Target, a helix-turn-helix DNA-binding protein from Corynebacterium: MSTEDKRRSPEPAWLLNITTDSRHAIAQRLGISHTKLNRQINGTTPLTADLVLNIAHAYKADPIRALLQAGKLTPSDMRPYSAANNALAALTNKTLLQELLRREPVEGD

Starting design, an 87-residue minibinder: DDDDDDDDGSPAGRSERYLRKYVAAYFKLKMTEANLKIVNKMLKKAKASGGGSKKLIRLLTKLAKRLIAKAKRLKKRMKRLMKKLAQ

Structure prediction before any mutation:
């Protein structure tokens, strides 16, 4: 990416994947300073995880994808959760019930 | 709440810890929602068996209620963690 494109930098990808609203509209929606939002988006101050999360939640976007795209999480940070995303769909109904009861014990068993 | 032993007390360390807890709660919520969907499918099948095992239906109903309660707690935890991240 050439430094000659600094006249008007495009919005960061993590933000464009959430919304096409203007920065003014985003700041209004969040109830935060337009200046604070601009500084973080432009890189003048460090981008915070709370801003990324608040924008993702305000626009009902995937917060984990937003954090990854914004660089607040790395793929290595996600490693503990790859197995937790596994569906139980391949198990028979009996085995599935046994596993669910092992994970969520209920009274009387 | 399961693992909380890597904090150096700094603002950056505390913020990183809250973010990790948020991510953990998010995935526990997604797992809980997936398990609830499975339990609801099993409940529908058990009821369609024309009064099959009433013990099985009671067990699945109890399990569904626990999963609903767990999902509610996880959503509240995620909201609290977002507030702490704003610090």
């Amino acid at each position: 990416m050439s430094t000659e494109d600094k006249r008007r930098s495009p919005e960061p990808a993590w933000l464009l994947n959430i919304t096409t609203d203007s920065r003014h509209a985003i700041a209004q929606r969040l109830g935060i300073s337009h200046t604070k939002l601009n500084r973080q988006i432009n890189g003048t101050t460090p981008l915070t995880a709370d801003l990324v999360l608040n924008i993702a939640h305000a626009y009902k976007a995937d917060p984990i994808r937003a954090l990854l795209q914004a660089g607040k999480l790395t793929p290595s940070d996600m490693r503990p959760y790859s197995a937790a995303n596994n569906a139980l769909a391949a198990l028979t109904n009996k085995t599935l019930l046994q596993e669910l009861l092992r994970r969520e014990p209920v009274e009387g068993d | 709440d399961d693992d909380d032993d890597d904090d150096d007390g700094s603002p950056a360390g505390r913020s990183e810890r809250y973010l990790r807890k948020y991510v953990a709660a998010y995935f526990k919520l997604k797992m809980t929602e997936a398990n609830l969907k499975i339990v609801n499918k099993m409940l529908k099948k058990a009821k369609a068996s024309g009064g099959g095992s009433k013990k099985l239906i009671r067990l699945l109903t109890k399990l569904a209620k626990r999963l609903i309660a767990k999902a509610k707690r996880l959503k509240k935890r995620m909201k609290r963690l977002m507030k702490k991240l704003a610090q």

The site had two parts. The binder's first helix lay across a largely hydrophobic patch formed by target A49, L53, P63, I64, L67, L73, M78 and Y81. Both binder helices also met the target's C-terminal stretch, from L96 to E107. All structures and binding outcomes here were computed, and none was measured. Swaps always refer to the binder, and each variant was built on, and compared with, the best design up to that point, called the working design.

## Variant 1: M82→S

Binder M82, in helix 2, packed against target L53, N54 and H57. As a result of M82→S, predicted affinity was lost. No reliable complex emerged, perhaps because serine was too small and polar to cover target L53.

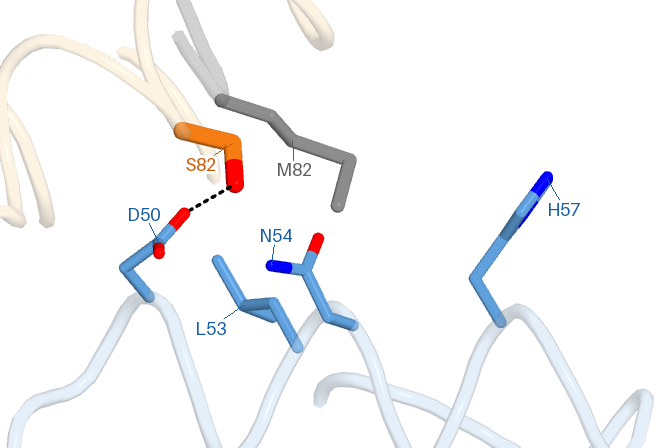
M82→S near target L53, N54 and H57, with the old side chain gray, the new one orange and target residues blue. Throughout, dashed lines are the polar contacts of just the one model drawn; the text goes by what most predictions agree on, which may be fewer bonds.

## Variant 2: F27→W

Binder F27, in helix 1, lay against target I64, M78 and Y81. When F27→W was assessed, the model underperformed the working design. Tryptophan kept target M78 and Y81 but lost I64, suggesting that the larger ring could not settle in the same way.

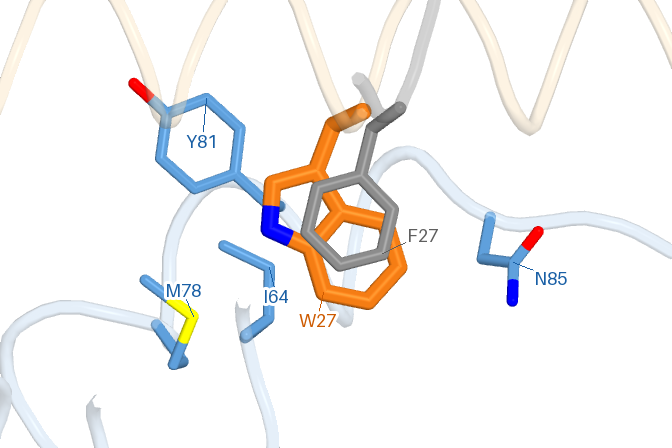
F27→W beside target I64, M78 and Y81.

## Variant 3: Y26→K, I38→P, K70→E

Binder Y26 covered target P63 and I64, I38 touched target L96, and K70 formed a salt bridge with target E104. Introducing Y26→K, I38→P and K70→E gave much looser predicted binding, with no dependable placement. Losing a ring, putting proline in a helix and reversing a paired charge could each have contributed.

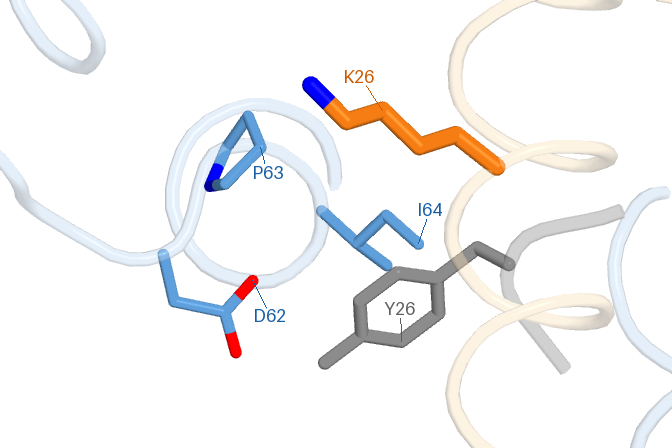
Y26→K beside target D62, P63 and I64.

## Variant 4: L19→M, K70→R

Binder L19 packed against target A49, L67 and L73, while K70 both leaned on and paired with target E104. Through L19→M and K70→R, computed affinity fell. Methionine kept the same partners, and arginine kept the salt bridge without the packing. That small difference did not clearly explain the decline.

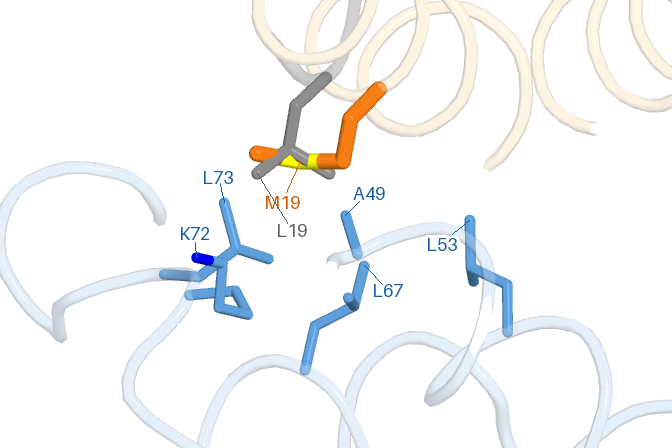
L19→M among target A49, L67 and L73.

## Variant 5: M31→N, K55→R

Binder M31, in helix 1, grazed target A84 and R103, and K55, in helix 2, had no stable partner. The modeled complex suggested that M31→N with K55→R tightened binding, and both were carried forward. Asparagine only brushed target N85 and arginine remained unpaired, so the contacts left the gain unexplained.

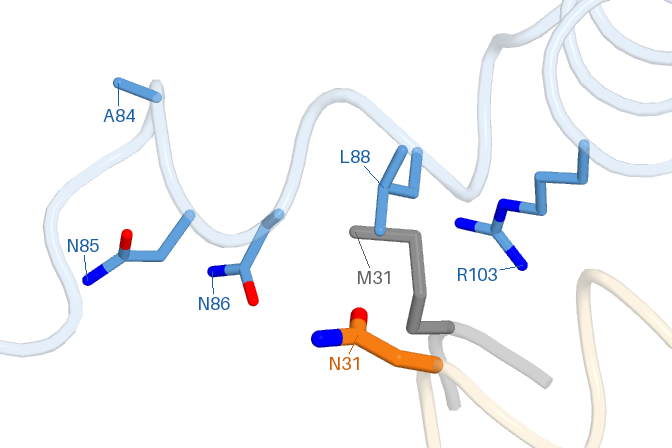
M31→N near target A84, N85 and R103.

## Variant 6: Y22→M, L85→H

Binder Y22, in helix 1, rested on target L53 and P63, and L85, in helix 2, on target D50. Y22→M with L85→H left the predicted hold far looser, and the binder could not be placed with confidence. Either the missing tyrosine ring or the more polar side chain at 85 may have been responsible.

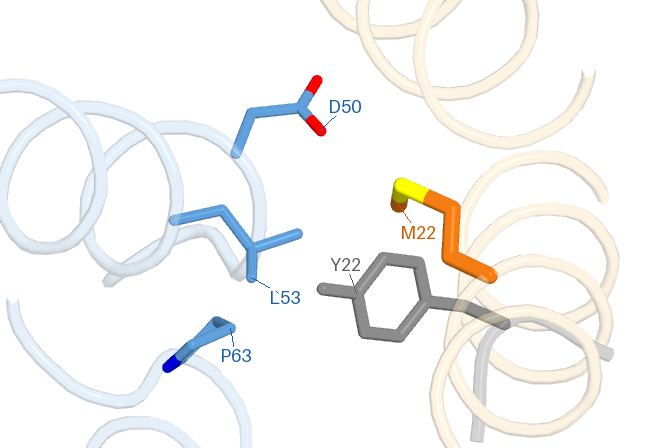
Y22→M near target D50, L53 and P63.

## Variant 7: M82→I

In the working design, binder M82 contacted target L53 and N54. As a result of M82→I, predicted affinity was gained, and the swap was kept. Isoleucine packed against target D50 and L53. Together with the serine result, this suggested a need for hydrophobic bulk, perhaps best supplied by a less flexible side chain than methionine.

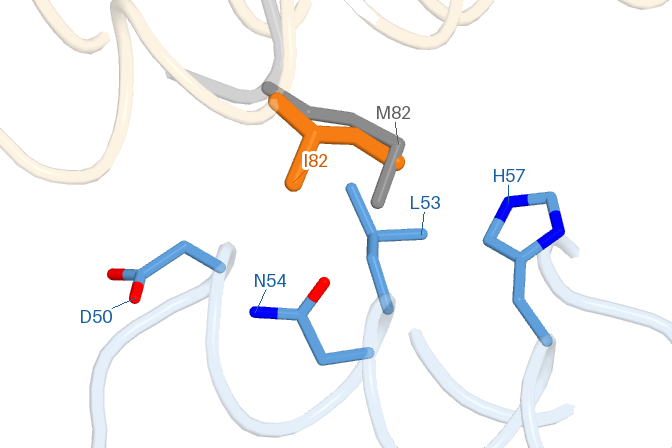
M82→I beside target D50, L53, N54 and H57.

## Variant 8: A34→I, I38→L, K62→R

Binder A34 had no lasting contact, I38 touched target L96, and K62 touched target V106. With A34→I, I38→L and K62→R, the model performed like the working design, which was retained. The conservative swaps at 38 and 62 preserved their partners, and I34 merely skimmed target N85, apparently adding little.

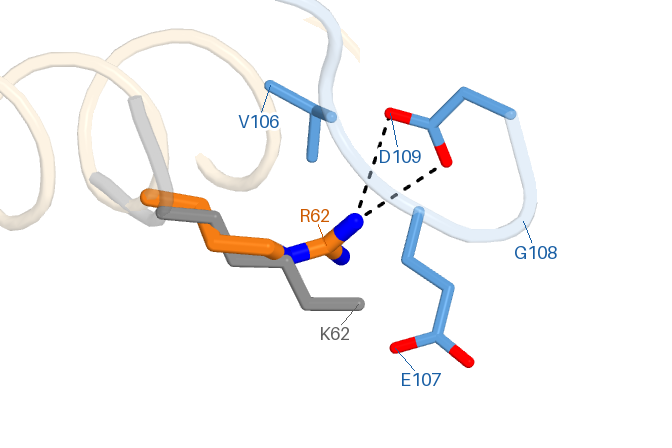
K62→R near target V106 and E107.

## Variant 9: Y26→F, L63→F, L85→Y

Binder Y26 lay on target P63 and I64, L63 met target E104, and L85 lightly touched target A49, D50 and L53. Introducing Y26→F, L63→F and L85→Y produced far looser predicted binding and no trustworthy pose. Crowding by the ring at 85 was one possibility, but the three effects could not be separated.

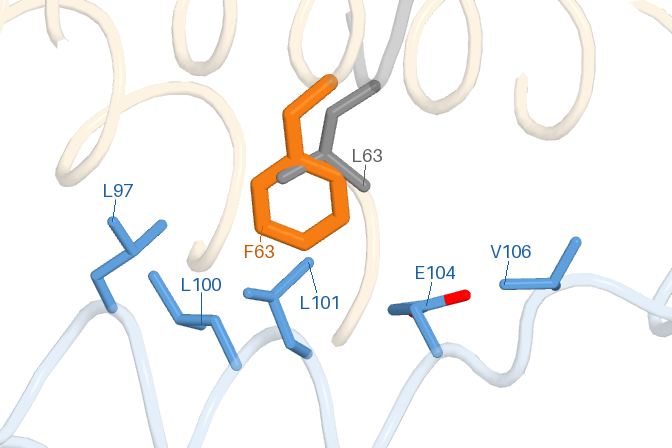
L63→F near target L100, L101 and E104.

## Variant 10: S15→E, E16→R, L56→K

Binder S15 and E16, in helix 1, had no steady partners, and L56, in helix 2, grazed target L97. Through S15→E, E16→R and L56→K, computed affinity rose, and all three entered the working design.

E15 packed on target A49, hydrogen-bonded to its backbone and formed a salt bridge with target K72. R16 paired with target D77. K56 made no stable contact, while binder L63 gained packing on target L100. Matching the charges at the rim of the hydrophobic patch plausibly helped, although no swap was tested alone.

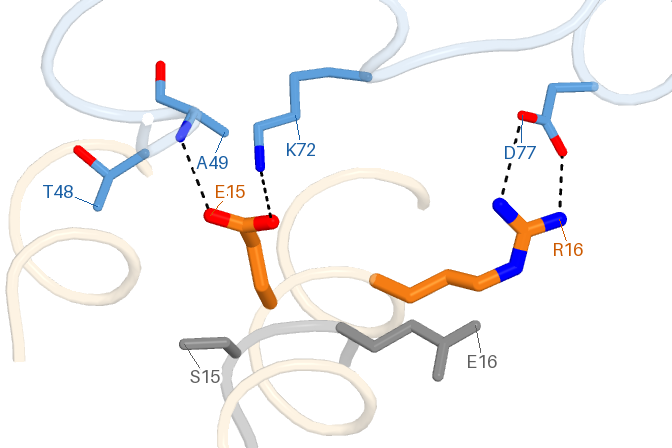
S15→E and E16→R near target A49, K72 and D77.

## Variant 11: L85→N

Binder L85 now packed against target A49 and D50. The modeled complex suggested that L85→N loosened binding. Asparagine scarcely reached target D50; binder L19 also lost target L73, and L59 lost target L101 and E104. Leucine's nonpolar surface may have helped seat the binder as a whole.

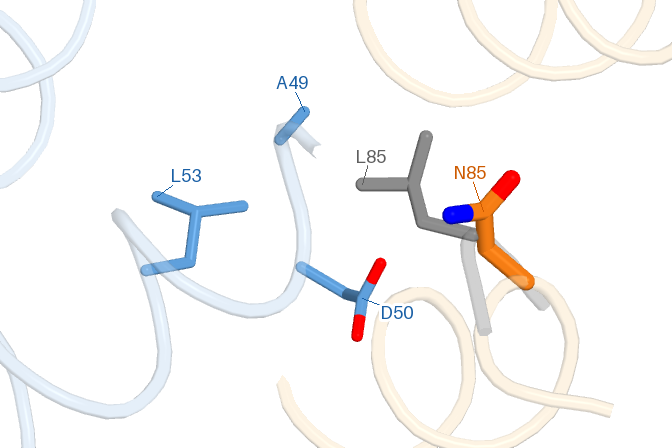
L85→N near target A49, D50 and L53.

## Variant 12: G9→L, K41→G, L63→W

Binder G9, in a loop, and K41, in helix 1, lacked steady contacts, while L63 touched target L100. G9→L, K41→G and L63→W left the predicted hold about as it was and were not adopted. Positions 9 and 41 stayed unengaged, and W63 moved onto target L97. Binder I38, M42 and L60 gained target K94, Q98 and L101, respectively, so this region seemed to repack without net benefit.

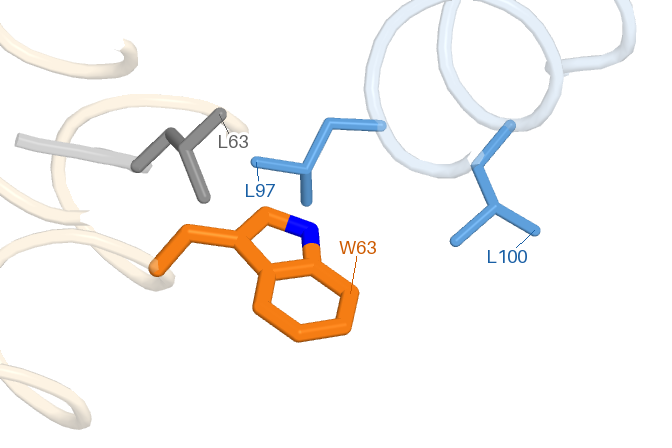
L63→W beside target L97 and L100.

## Variant 13: E15→M, Y22→S, A24→L

Binder E15 engaged target A49 and K72, and A24 brushed target Y81. Y22 packed on target L53, P63 and L67 and hydrogen-bonded to H57. As a result of E15→M, Y22→S and A24→L, much predicted affinity was lost, and no credible pose remained. Removing both the central ring and the rim charge was a likely cause.

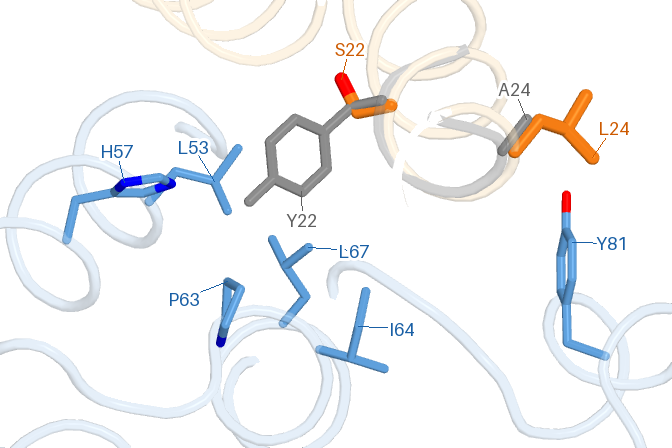
Y22→S and A24→L, overlaid on the earlier design's pose, near target L53, H57, P63 and Y81.

## Variant 14: K62→R, L63→W

Binder K62 grazed target E104, and L63 rested on target L100. Assessed together, K62→R and L63→W were predicted to perform like the working design, which stood. R62 found no stable partner. W63 spanned target L97 and L100, and the extra packing by binder I38, M42 and L60 recurred, suggesting room for a large ring but little reward.

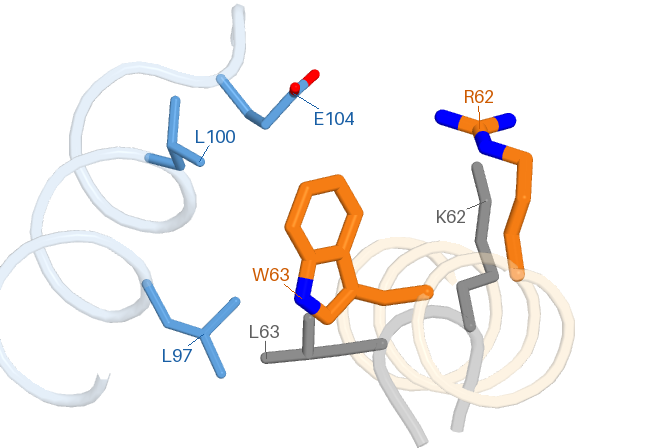
L63→W and K62→R near target L97, L100 and E104.

## Variant 15: I38→L, L67→F

Binder I38 only skimmed target N93, and binder L67, in helix 2, had no regular partner. Introducing I38→L and L67→F gave steady predicted binding, and neither was kept. L38 packed on target K94 and L97, and F67 on target L97. Binder M42 and R55 gained target L101 and P105, respectively, but L63 lost target L100, which may have offset the additions.

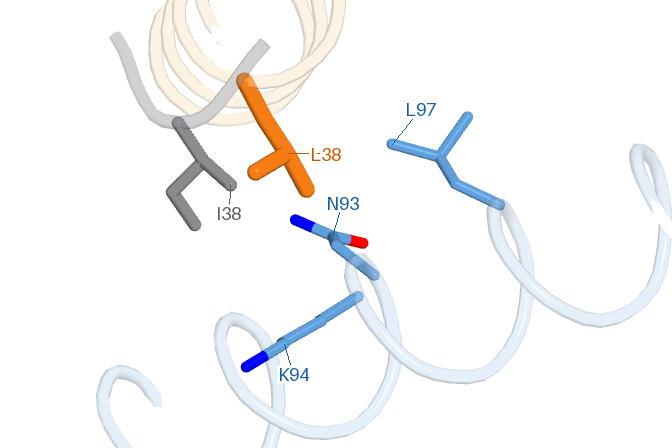
I38→L near target N93, K94 and L97.

## Variant 16: L19→W, Y22→I, L59→T

Binder L19 sat among target A49, L67, K72 and L73, Y22 engaged target L53, H57, P63 and L67, and L59 touched target L101 and E104. Through L19→W, Y22→I and L59→T, computed affinity fell sharply, leaving no reliable placement. Tryptophan may have overfilled its site, while isoleucine could not supply tyrosine's hydrogen bond and threonine offered less nonpolar surface.

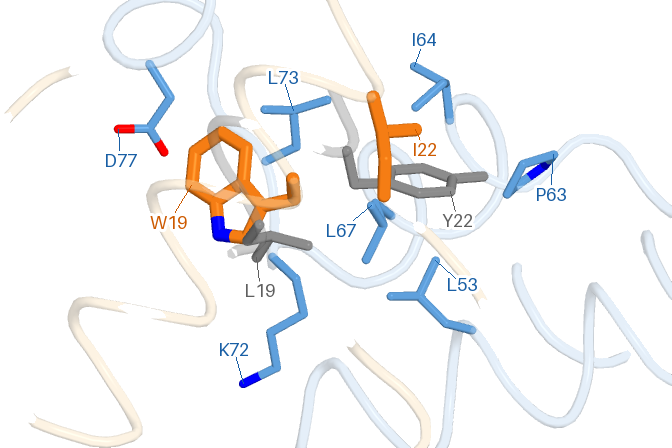
L19→W and Y22→I among target L53, P63, L67 and L73.

## Variant 17: R16→Q, K62→L, R66→I

Binder R16 paired with target D77, while K62 and R66 brushed target E104 and L100, respectively. The modeled complex suggested that R16→Q, K62→L and R66→I hardly changed binding, so the working design was retained. Q16 hydrogen-bonded to the backbone of target K72, and L62 and I66 were unengaged. Binder R55 gained target P105, and L60 gained target L101. The salt bridge to target D77 thus appeared replaceable in this setting.

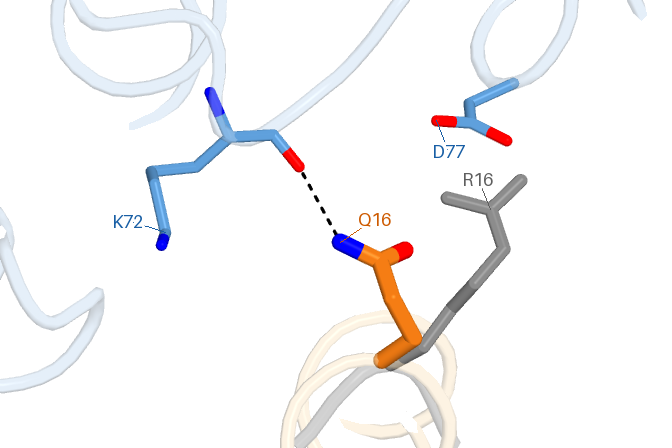
R16→Q near target K72 and D77.

## Variant 18: E15→D, L59→F, L85→E

Binder E15 engaged target A49 and K72, L59 touched target L101 and E104, and L85 lay on target A49 and D50. E15→D, L59→F and L85→E left the predicted hold much looser.

The pose shifted. D15 lost its partners, F59 moved to target E99 and R103, and E85 pressed against the like-charged target D50. Binder Y26 gained a hydrogen bond to target D62, but L19, L63 and A86 lost target K72, L100 and D50, respectively. Charge repulsion and aspartate's shorter reach were both plausible contributors.

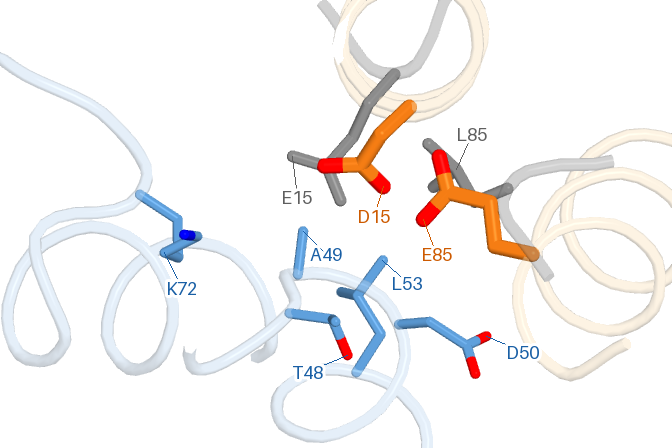
L85→E and E15→D near target A49, D50 and K72.

## Variant 19: K62→R

Binder K62 made only glancing contact with target E104. As a result of K62→R, predicted affinity was essentially neither gained nor lost, and lysine was retained. Arginine had no steady partner, and binder L59 lost target L101. Position 62 appeared peripheral, consistent with the other variants that changed it.

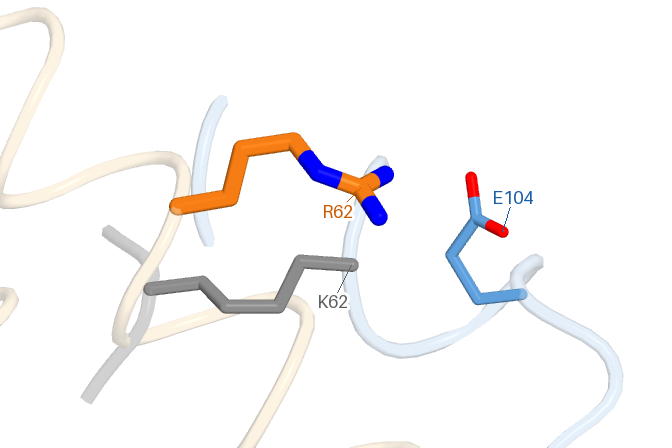
K62→R near target E104.

## The resulting design

Variant 10 was the best overall, with a confidently modeled interface and far better predicted binding than the starting design. It carried S15→E, E16→R, M31→N, K55→R, L56→K and M82→I.

Final sequence: DDDDDDDDGSPAGRERRYLRKYVAAYFKLKNTEANLKIVNKMLKKAKASGGGSKRKIRLLTKLAKRLIAKAKRLKKRMKRLIKKLAQ

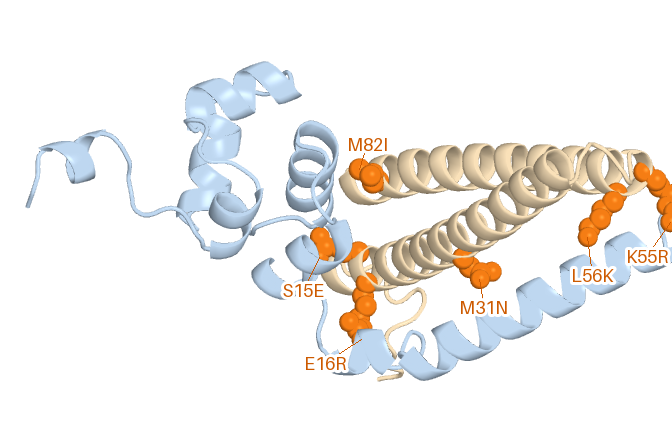
The final complex, with the target pale blue, the binder pale orange and side chains that differ from the start as orange spheres.

## What the predictions favored

The predictions favored a hydrophobic face on binder helix 1, with L19, Y22, V23, Y26 and F27 covering target A49, L53, P63, I64, L67, L73, M78 and Y81. Phenylalanine suited position 27 better than tryptophan. Every variant altering L19, Y22 or Y26 fared worse, though always with accompanying swaps, and V23 was never varied.

At the rim, the models favored glutamate at binder 15, reaching target A49 and K72, and accepted arginine or glutamine at 16. On helix 2, they preferred aliphatic side chains, isoleucine at 82 and leucine at 85, against target A49, D50 and L53. Binder L59 and L63 covered the target's C-terminal stretch, where extra packing brought no clear predicted gain.

The predictions argued against small polar residues at binder 82 and 85, enlarging the ring at 27 and, less directly, removing the ring at 22 or placing an acid beside target D50.